The target is a methyltransferase family protein from Gammaproteobacteria.

Target sequence: MKTSTQAIAALVDACEPDSIVAVGEQAQAIAQRWRDTHGQCQLTCLDAADTEQGLSLPRTQDLALVTDSLEHLSHPAGQTLIGQLRNYGTRQIGVLVTDGAGWSLTDFIGLGFRRQARIEEEGHNQTLYTYNISNYNHKRDWNNPRFWANPEMWGKAWW

Starting binder: QSEEELLEKYGLDLYYMYRDYKIQQGVPENEIDNQSPEFLRGLKKFLAYMRRRDEEERRRQQHQ

This is the structural model for those sequences.
């Protein structure tokens, strides 16, 4: 059984980041352990309250980790935080959120995220959502008239 | 397939389709609201369409 720490650590290992912004206590702990063996990695640590005034990061980040934060922010503030991370051009983002904290799979789809893992830890269920900037593609194999419900409206209407 | 399974399979693709649509309409990238009622209505319609297509393909396979 994979823990939330193991799932996030795997994301860090796969990313091999040279810069991390870590929001929340668990994110910070995982990021600090990465730095222990990768001393060149630049680490910015924030808590949820730090993000409410707006992000001011020194550079584009390779990885952003958000834990222990969306549970303590209003939904609009959480949306703003994630949107700002995306607007900085962050390469990958991992968000861990407690199930039932007011965030759904649909919410994260609308932010460009996928569900990476469900974490079931004795009485504490969480979900890890991930974003990868390289998944963005202006031209998709399915985005053509053959795949549309109304192909005659392609490029003229949304549905 | 459950709605959740369809969201996992197609949801991210629809997110990027919506962004492409809004960009074509001249909306700046930083002003696209992907959680708008417009996006959510389109998500529902797209998933229903994909469900129908998957069911039609399954029926064709059964008749071959």
């Amino acid at each position: 059984m994979k823990t939330s720490t193991q799932a996030i650590a795997a994301l860090v290992d796969a990313c091999e980041p040279d810069s991390i912004v870590a929001v929340g206590e668990q994110a910070q702990a995982i990021a600090q352990r990465w730095r222990d063996t990768h001393g060149q990695c630049q680490l910015t640590c924030l808590d949820a309250a730090d993000t409410e005034q707006g992000l001011s990061l020194p550079r584009t980040q390779d990885l952003a980790l958000v834990t222990d934060s969306l549970e303590h922010l209003s939904h609009p503030a959480g949306q703003t935080l994630i949107g700002q991370l995306r607007n900085y051009g962050t390469r990958q983002i991992g968000v861990l959120v407690t199930d039932g904290a007011g965030w759904s799979l649909t919410d994260f789809i609308g932010l460009g995220f996928r569900r990476q893992a469900r974490i079931e830890e004795e009485g504490h269920n969480q979900t890890l959502y991930t974003y990868n900037i390289s998944n963005y593609n202006h031209k998709r194999d399915w985005n053509n008239p053959r795949f549309w419900a109304n192909p005659e409206m392609w490029g003229k209407a949304w549905w | 397939q459950s709605e959740e399974e369809l969201l996992e399979k197609y949801g991210l693709d629809l997110y990027y389709m919506y962004r492409d649509y809004k960009i074509q309409q001249g909306v700046p990238e930083n002003e696209i609201d992907n959680q708008s009622p417009e996006f959510l209505r389109g998500l529902k319609k797209f998933l229903a369409y994909m469900r129908r297509r998957d069911e039609e393909e399954r029926r064709r396979q059964q008749h071959q």

All structures and effects on binding described here were predicted computationally, not measured.

The first mutant was Asp13Glu + Leu14Phe + Asp20Glu, in the binder's first helix. Asp13 had no steady partner, Leu14 lay against target Trp158, and Asp20 hydrogen-bonded to target His138. It ranked far worse than the starting design, which remained the baseline. The binder could no longer be placed reliably, and none of the three larger side chains could be blamed alone.

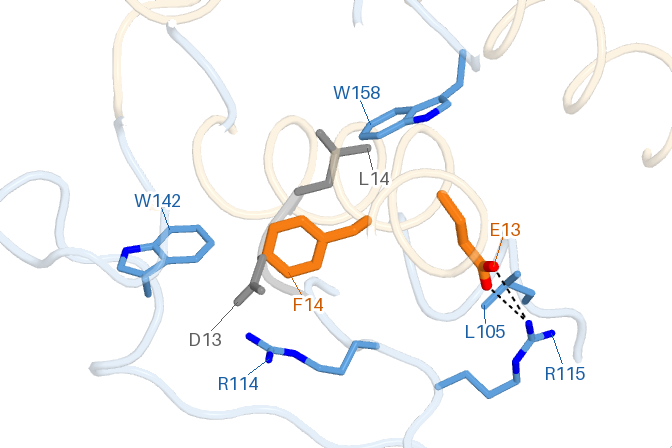
Leu14Phe and Asp13Glu, old side chains in gray and new in orange, with target residues including Trp142 and Trp158 in blue. In every panel, a dashed line is a polar contact in that particular model; the text counts only contacts that most of the models share.

Glu8Leu replaced a first-helix glutamate that formed a salt bridge with target Arg115. The change was predicted to impair binding severely. No dependable pose emerged, probably because leucine cannot pair with the arginine's charge.

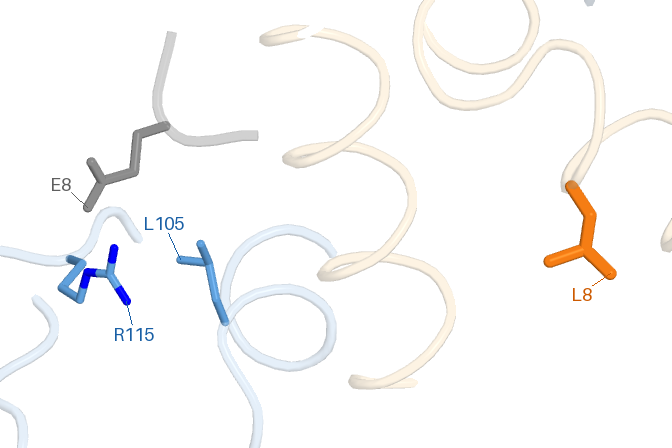
Glu8Leu, overlaid on the baseline pose, near target Leu105 and Arg115.

In Asp13Ser + Arg19Lys + Arg53Met, Asp13 had been free, Arg19 had rested on target Tyr136 near the like-charged Arg86, and Arg53, in the second helix, had grazed target Phe147. The mutant came out far behind in the prediction. Its placement was too uncertain to reveal why.

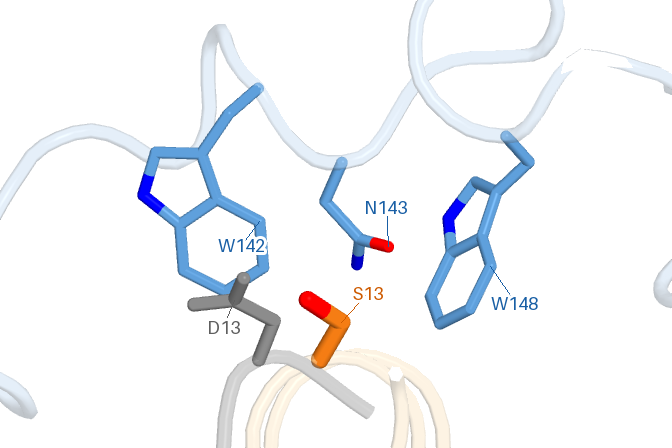
Asp13Ser with target Trp142, Asn143 and Trp148.

Tyr16Leu removed a first-helix ring that lay against target Asn135 and Tyr136. It ranked far worse. With no convincing complex to inspect, the likeliest reading was that leucine could not replace the broad aromatic surface.

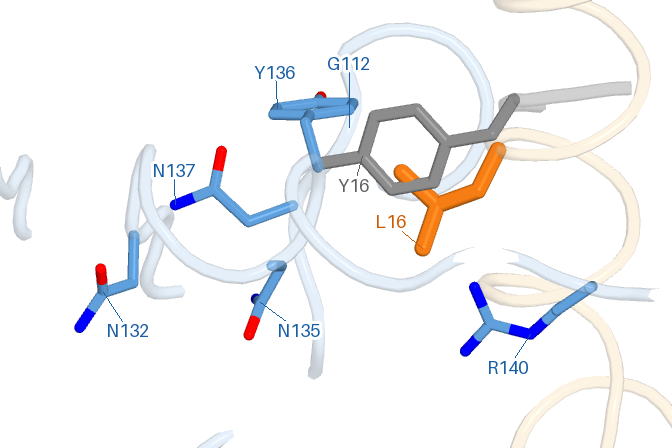
Tyr16Leu near target Asn135, Tyr136 and Arg140.

Leu12Met + Asp20Glu altered the leucine touching target Gly112 and the aspartate bonded to target His138. This pair fell behind in the prediction. The binder had no well-defined position, and the two effects could not be separated.

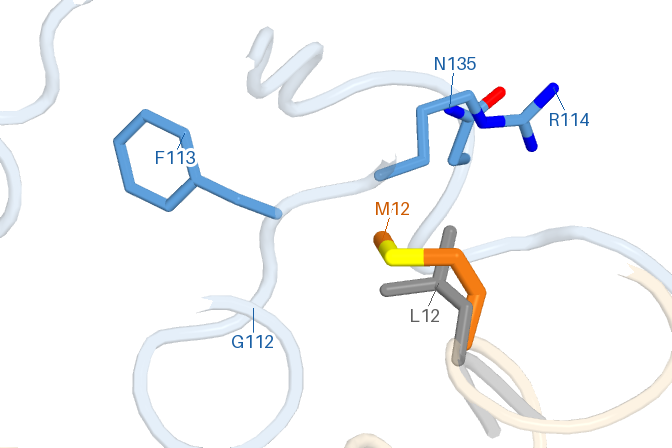
Leu12Met beside target Gly112, Phe113 and Arg114.

Lys45Tyr changed a second-helix lysine with no lasting target contact. The mutant ranked worse. Its docking was uncertain, and the lysine's contacts offered no explanation.

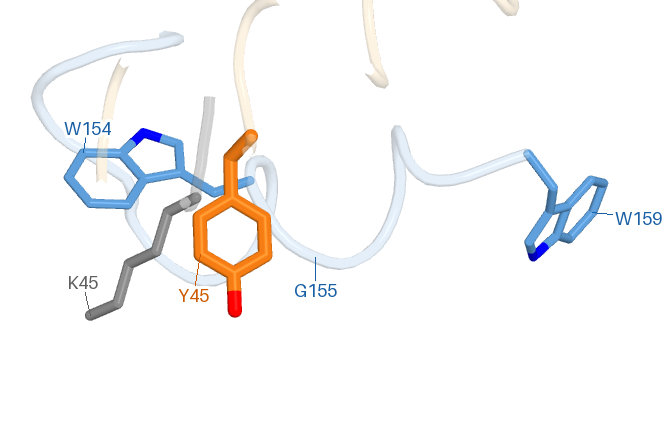
Lys45Tyr with target Trp154, Gly155 and Trp159.

Tyr21Lys exchanged a first-helix tyrosine that leaned on target Trp158. It was predicted to improve binding and became the baseline. Lys21 lay along target Trp159 and hydrogen-bonded to its backbone. The pose shifted, bringing binder Tyr18 and Phe39 onto that tryptophan and binder Lys45 onto target Trp158. Lysine probably suited the site because its aliphatic stem can cover a ring while its amine reaches a backbone oxygen.

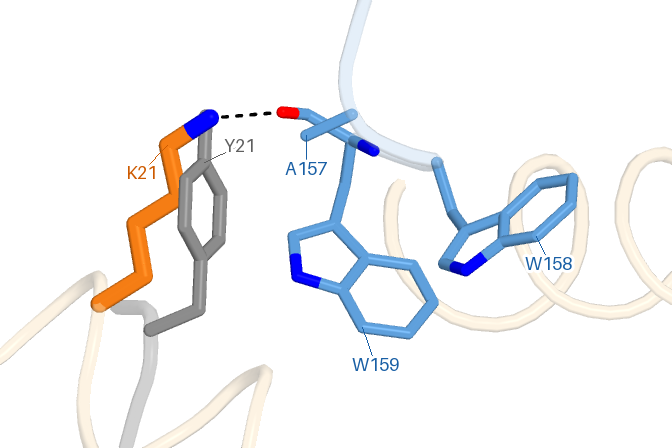
Tyr21Lys beside target Ala157, Trp158 and Trp159.

Leu7Ile + Leu14Phe + Met17Phe reshaped the first helix's hydrophobic surface. Leu7 had contacted target Leu105 and Ile109, while Leu14 sat on target Trp159 and Met17 just brushed it. The result ranked far below the new baseline. No reliable pose remained; branching or added bulk may have spoiled the fit.

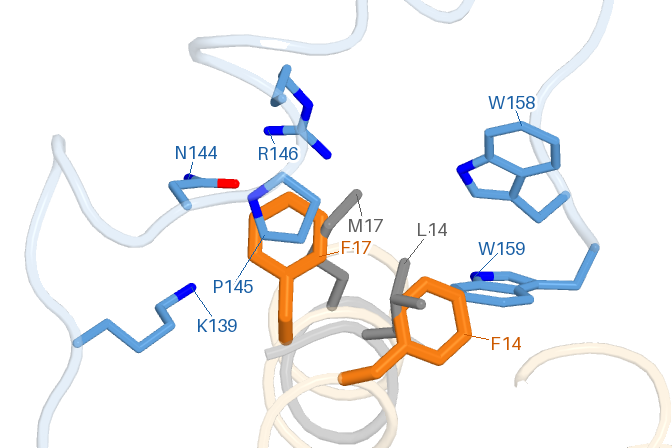
Met17Phe and Leu14Phe, overlaid on the baseline pose, with target residues including Trp158 and Trp159.

Pro37Glu replaced a second-helix proline that made no steady contact. The ranking was essentially unchanged, and the baseline was kept. The glutamate found no partner either, as expected outside the interface.

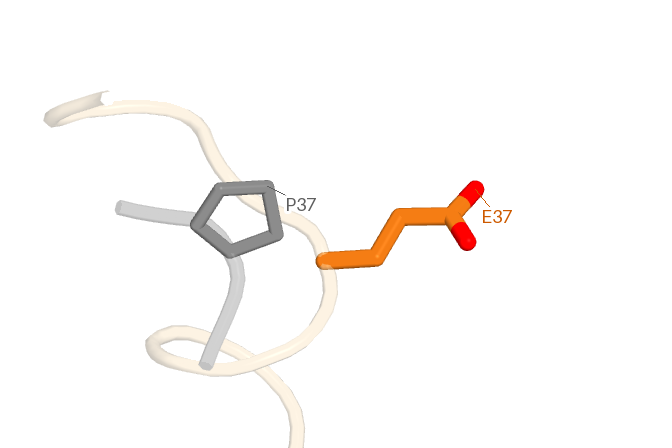
Pro37Glu, with no target residue near enough to show.

Gly42Met added a side chain where the second helix had only skimmed target Trp158 and Trp159. It came out behind in the prediction. Methionine did pack against both rings, but the binder shifted: its Leu14 moved from target Trp159 to Trp148, and its Lys21 lost the backbone hydrogen bond. Filling the space apparently cost more than it gained.

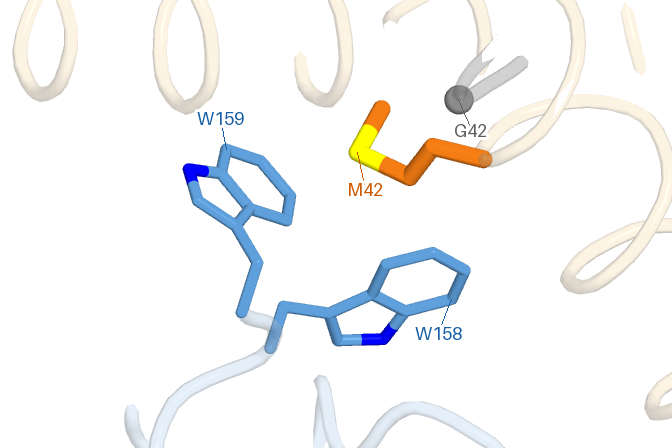
Gly42Met with target Trp158 and Trp159.

Leu12Glu put a charge where leucine had covered target Gly112 and Phe113. This was predicted to impair binding. Glu12 formed a salt bridge with target Arg114, and binder Arg53 gained one with target Glu152, but these presumably did not repay the lost nonpolar packing.

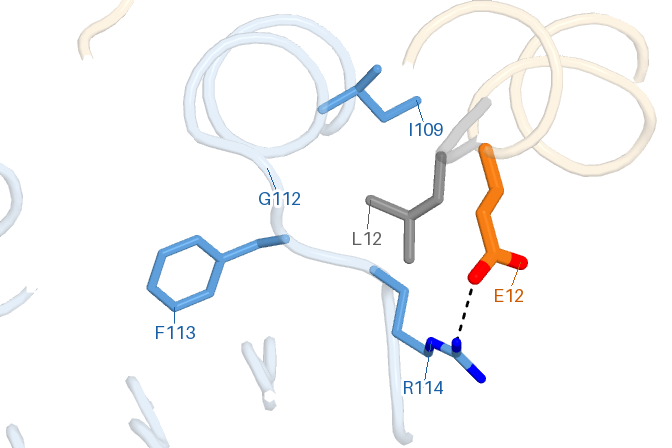
Leu12Glu among target Ile109, Gly112, Phe113 and Arg114.

Next came Tyr15His + Asp20Glu + Asn34Tyr. Tyr15 had hydrogen-bonded to target Arg86 and covered the target's Ile109 to Gly112 stretch. Asp20 had only grazed target Lys139, as had the loop residue Asn34 target Gly110. The mutant ranked far better, and all three changes were carried forward. His15 hydrogen-bonded to both the target's Ile109 backbone and its Tyr136, Tyr34 settled on target Gly110, and Glu20 lightly touched target Trp142. Binder Arg19 also no longer sat close to the positive charge of target Arg86. A compact ring with two polar nitrogens plausibly fitted position 15 better, and an exposed glycine offers a tyrosine a flat seat, but no change was tested alone.

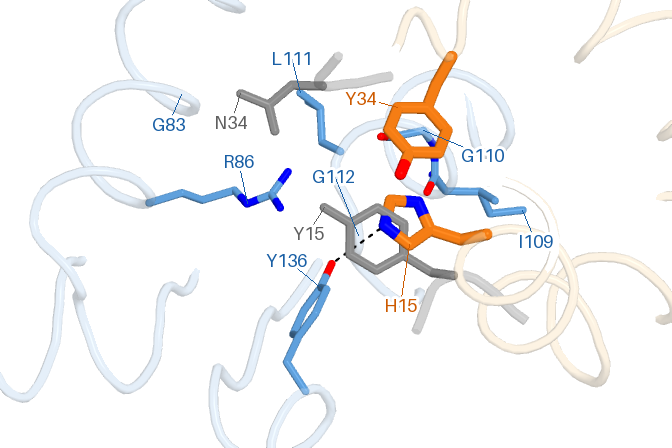
Tyr15His and Asn34Tyr near target Arg86, Ile109, Gly110 and Tyr136.

Leu14Phe + Tyr18Val changed neighbours one helical turn apart. Leu14 had touched target Met153, Trp158 and Trp159, and Tyr18 had touched Trp159. The pair came out ahead in the prediction and became the baseline. In a shifted pose, Phe14 contacted both tryptophans and Val18 stayed on Trp159, while binder Leu7 and Leu12 reached target Thr106 and Ile109, respectively. Since Leu14Phe had appeared in two much poorer mutants, its value may depend on context, perhaps on room made by the smaller valine.

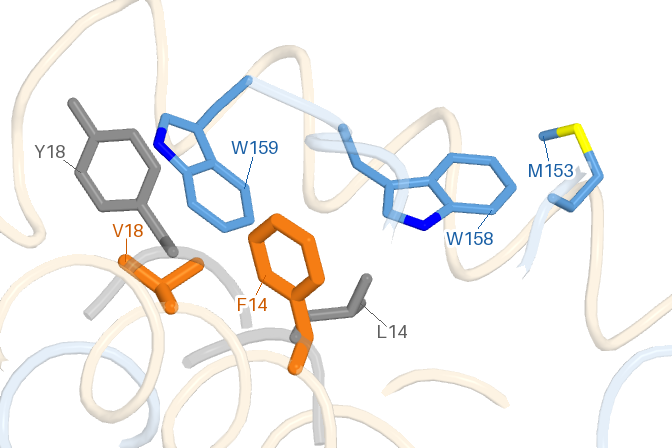
Leu14Phe and Tyr18Val with target Met153, Trp158 and Trp159.

In His15Phe + Lys45Ile + Phe46Ile, the histidine had been hydrogen-bonding to target Tyr136 and the Ile109 and Gly110 backbone, while Lys45 and Phe46 rested on target Trp158 and Trp148, respectively. The combination was predicted to impair binding greatly. The pose moved, Phe15 occupied the same site without hydrogen bonds, and neither isoleucine held a contact. Either the polar loss or the lost second-helix packing could have been responsible.

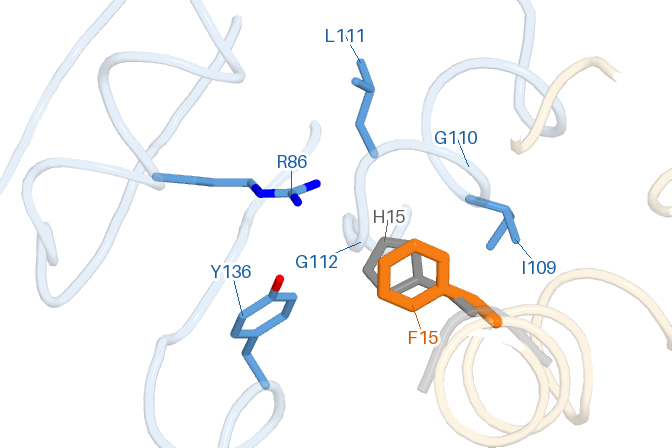
His15Phe beside target Ile109 to Gly112 and Tyr136.

Asp13Gln + Lys22Ile + Phe46Arg changed residues lying against target Trp142, Trp159 and Trp148, respectively. It ranked far worse. Gln13 and Ile22 kept their partners, but Arg46 lay on target Ala157 instead, and in the altered pose binder Leu7 and Leu12 both left target Ile109. Losing the aromatic contact with Trp148 was a plausible cause, though not an isolated one.

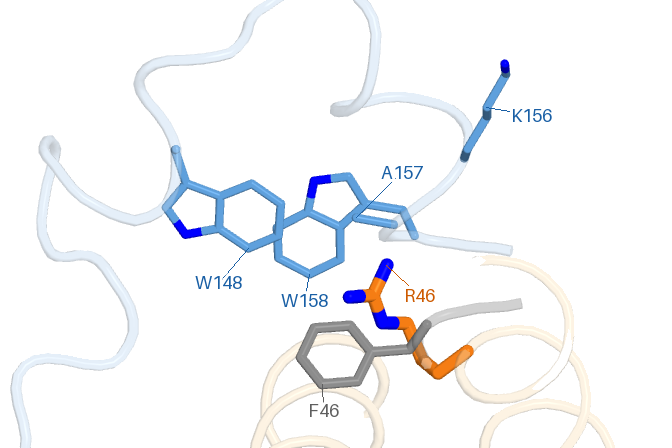
Phe46Arg near target Trp148, Ala157 and Trp158.

Arg19Lys + Glu20Gln + Arg53His involved Arg19 on target Tyr136, Glu20 on target Trp142, and Arg53, which lay against target Phe147 and bonded to its backbone. The prediction put this mutant far behind. Lys19 kept its partner and added a hydrogen bond to target Asn137, but Gln20 had no stable contact and His53 merely brushed target Arg146. Binder Tyr16 also left target Asn135 and Tyr136. Histidine may have been too short to replace arginine, although the other changes could have contributed.

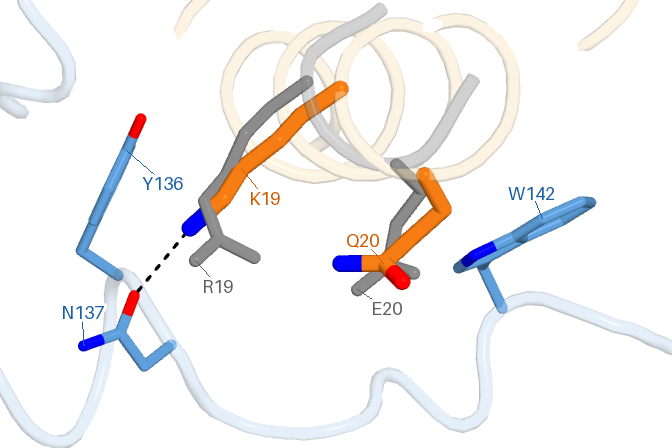
Arg19Lys and Glu20Gln with target Tyr136, Asn137 and Trp142.

The best design overall carried Leu14Phe + Tyr15His + Tyr18Val + Asp20Glu + Tyr21Lys + Asn34Tyr. It ranked far better than the start and had a confidently predicted interface.

Final binder: QSEEELLEKYGLDFHYMVREKKIQQGVPENEIDYQSPEFLRGLKKFLAYMRRRDEEERRRQQHQ

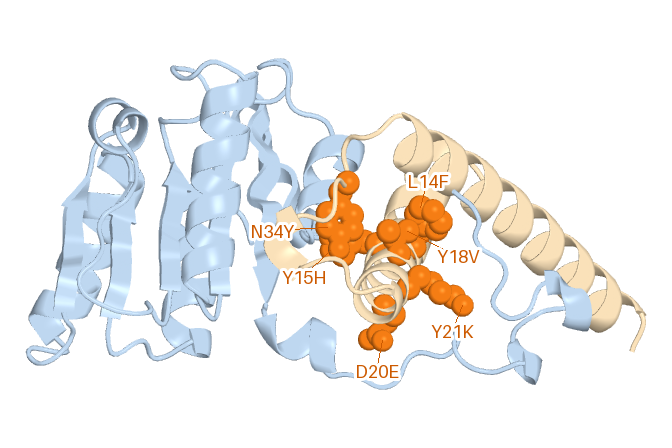
The final complex, with the target in pale blue, the binder in pale orange and the changed side chains as orange spheres.

Taken together, the predictions favored a binder whose first helix carried most of the interface. At one end, acidic Glu4 and Glu8 paired with target Arg115, with Glu4 also reaching Arg118, and nonpolar Leu7 and Leu12 covered the target's Leu105, Ile109 and Gly112 patch. In the middle, the preferred arrangement was a small hydrogen-bonding ring at binder position 15, bridging the target's backbone and Tyr136, beside an aromatic Tyr16, with the loop's Tyr34 over target Gly110.

The target's tryptophan-rich tail was best met by rings and aliphatic side chains. Binder Phe14, Val18 and Lys21 gathered around target Trp159, the lysine now bonding to the backbone of target Gly155. From the second helix, Phe46 and Tyr49 covered target Trp148, Lys45 lay on Trp158, and the long Arg53 reached Phe147. Of the retained changes, only Tyr21Lys was tested alone.

The predictions disfavored leucine at binder position 8 or 16, glutamate at 12, methionine in place of Gly42 and tyrosine at 45, as well as the combinations that removed His15, Phe46 or Arg53. A new salt bridge or extra packing was not favored when it displaced contacts already in place.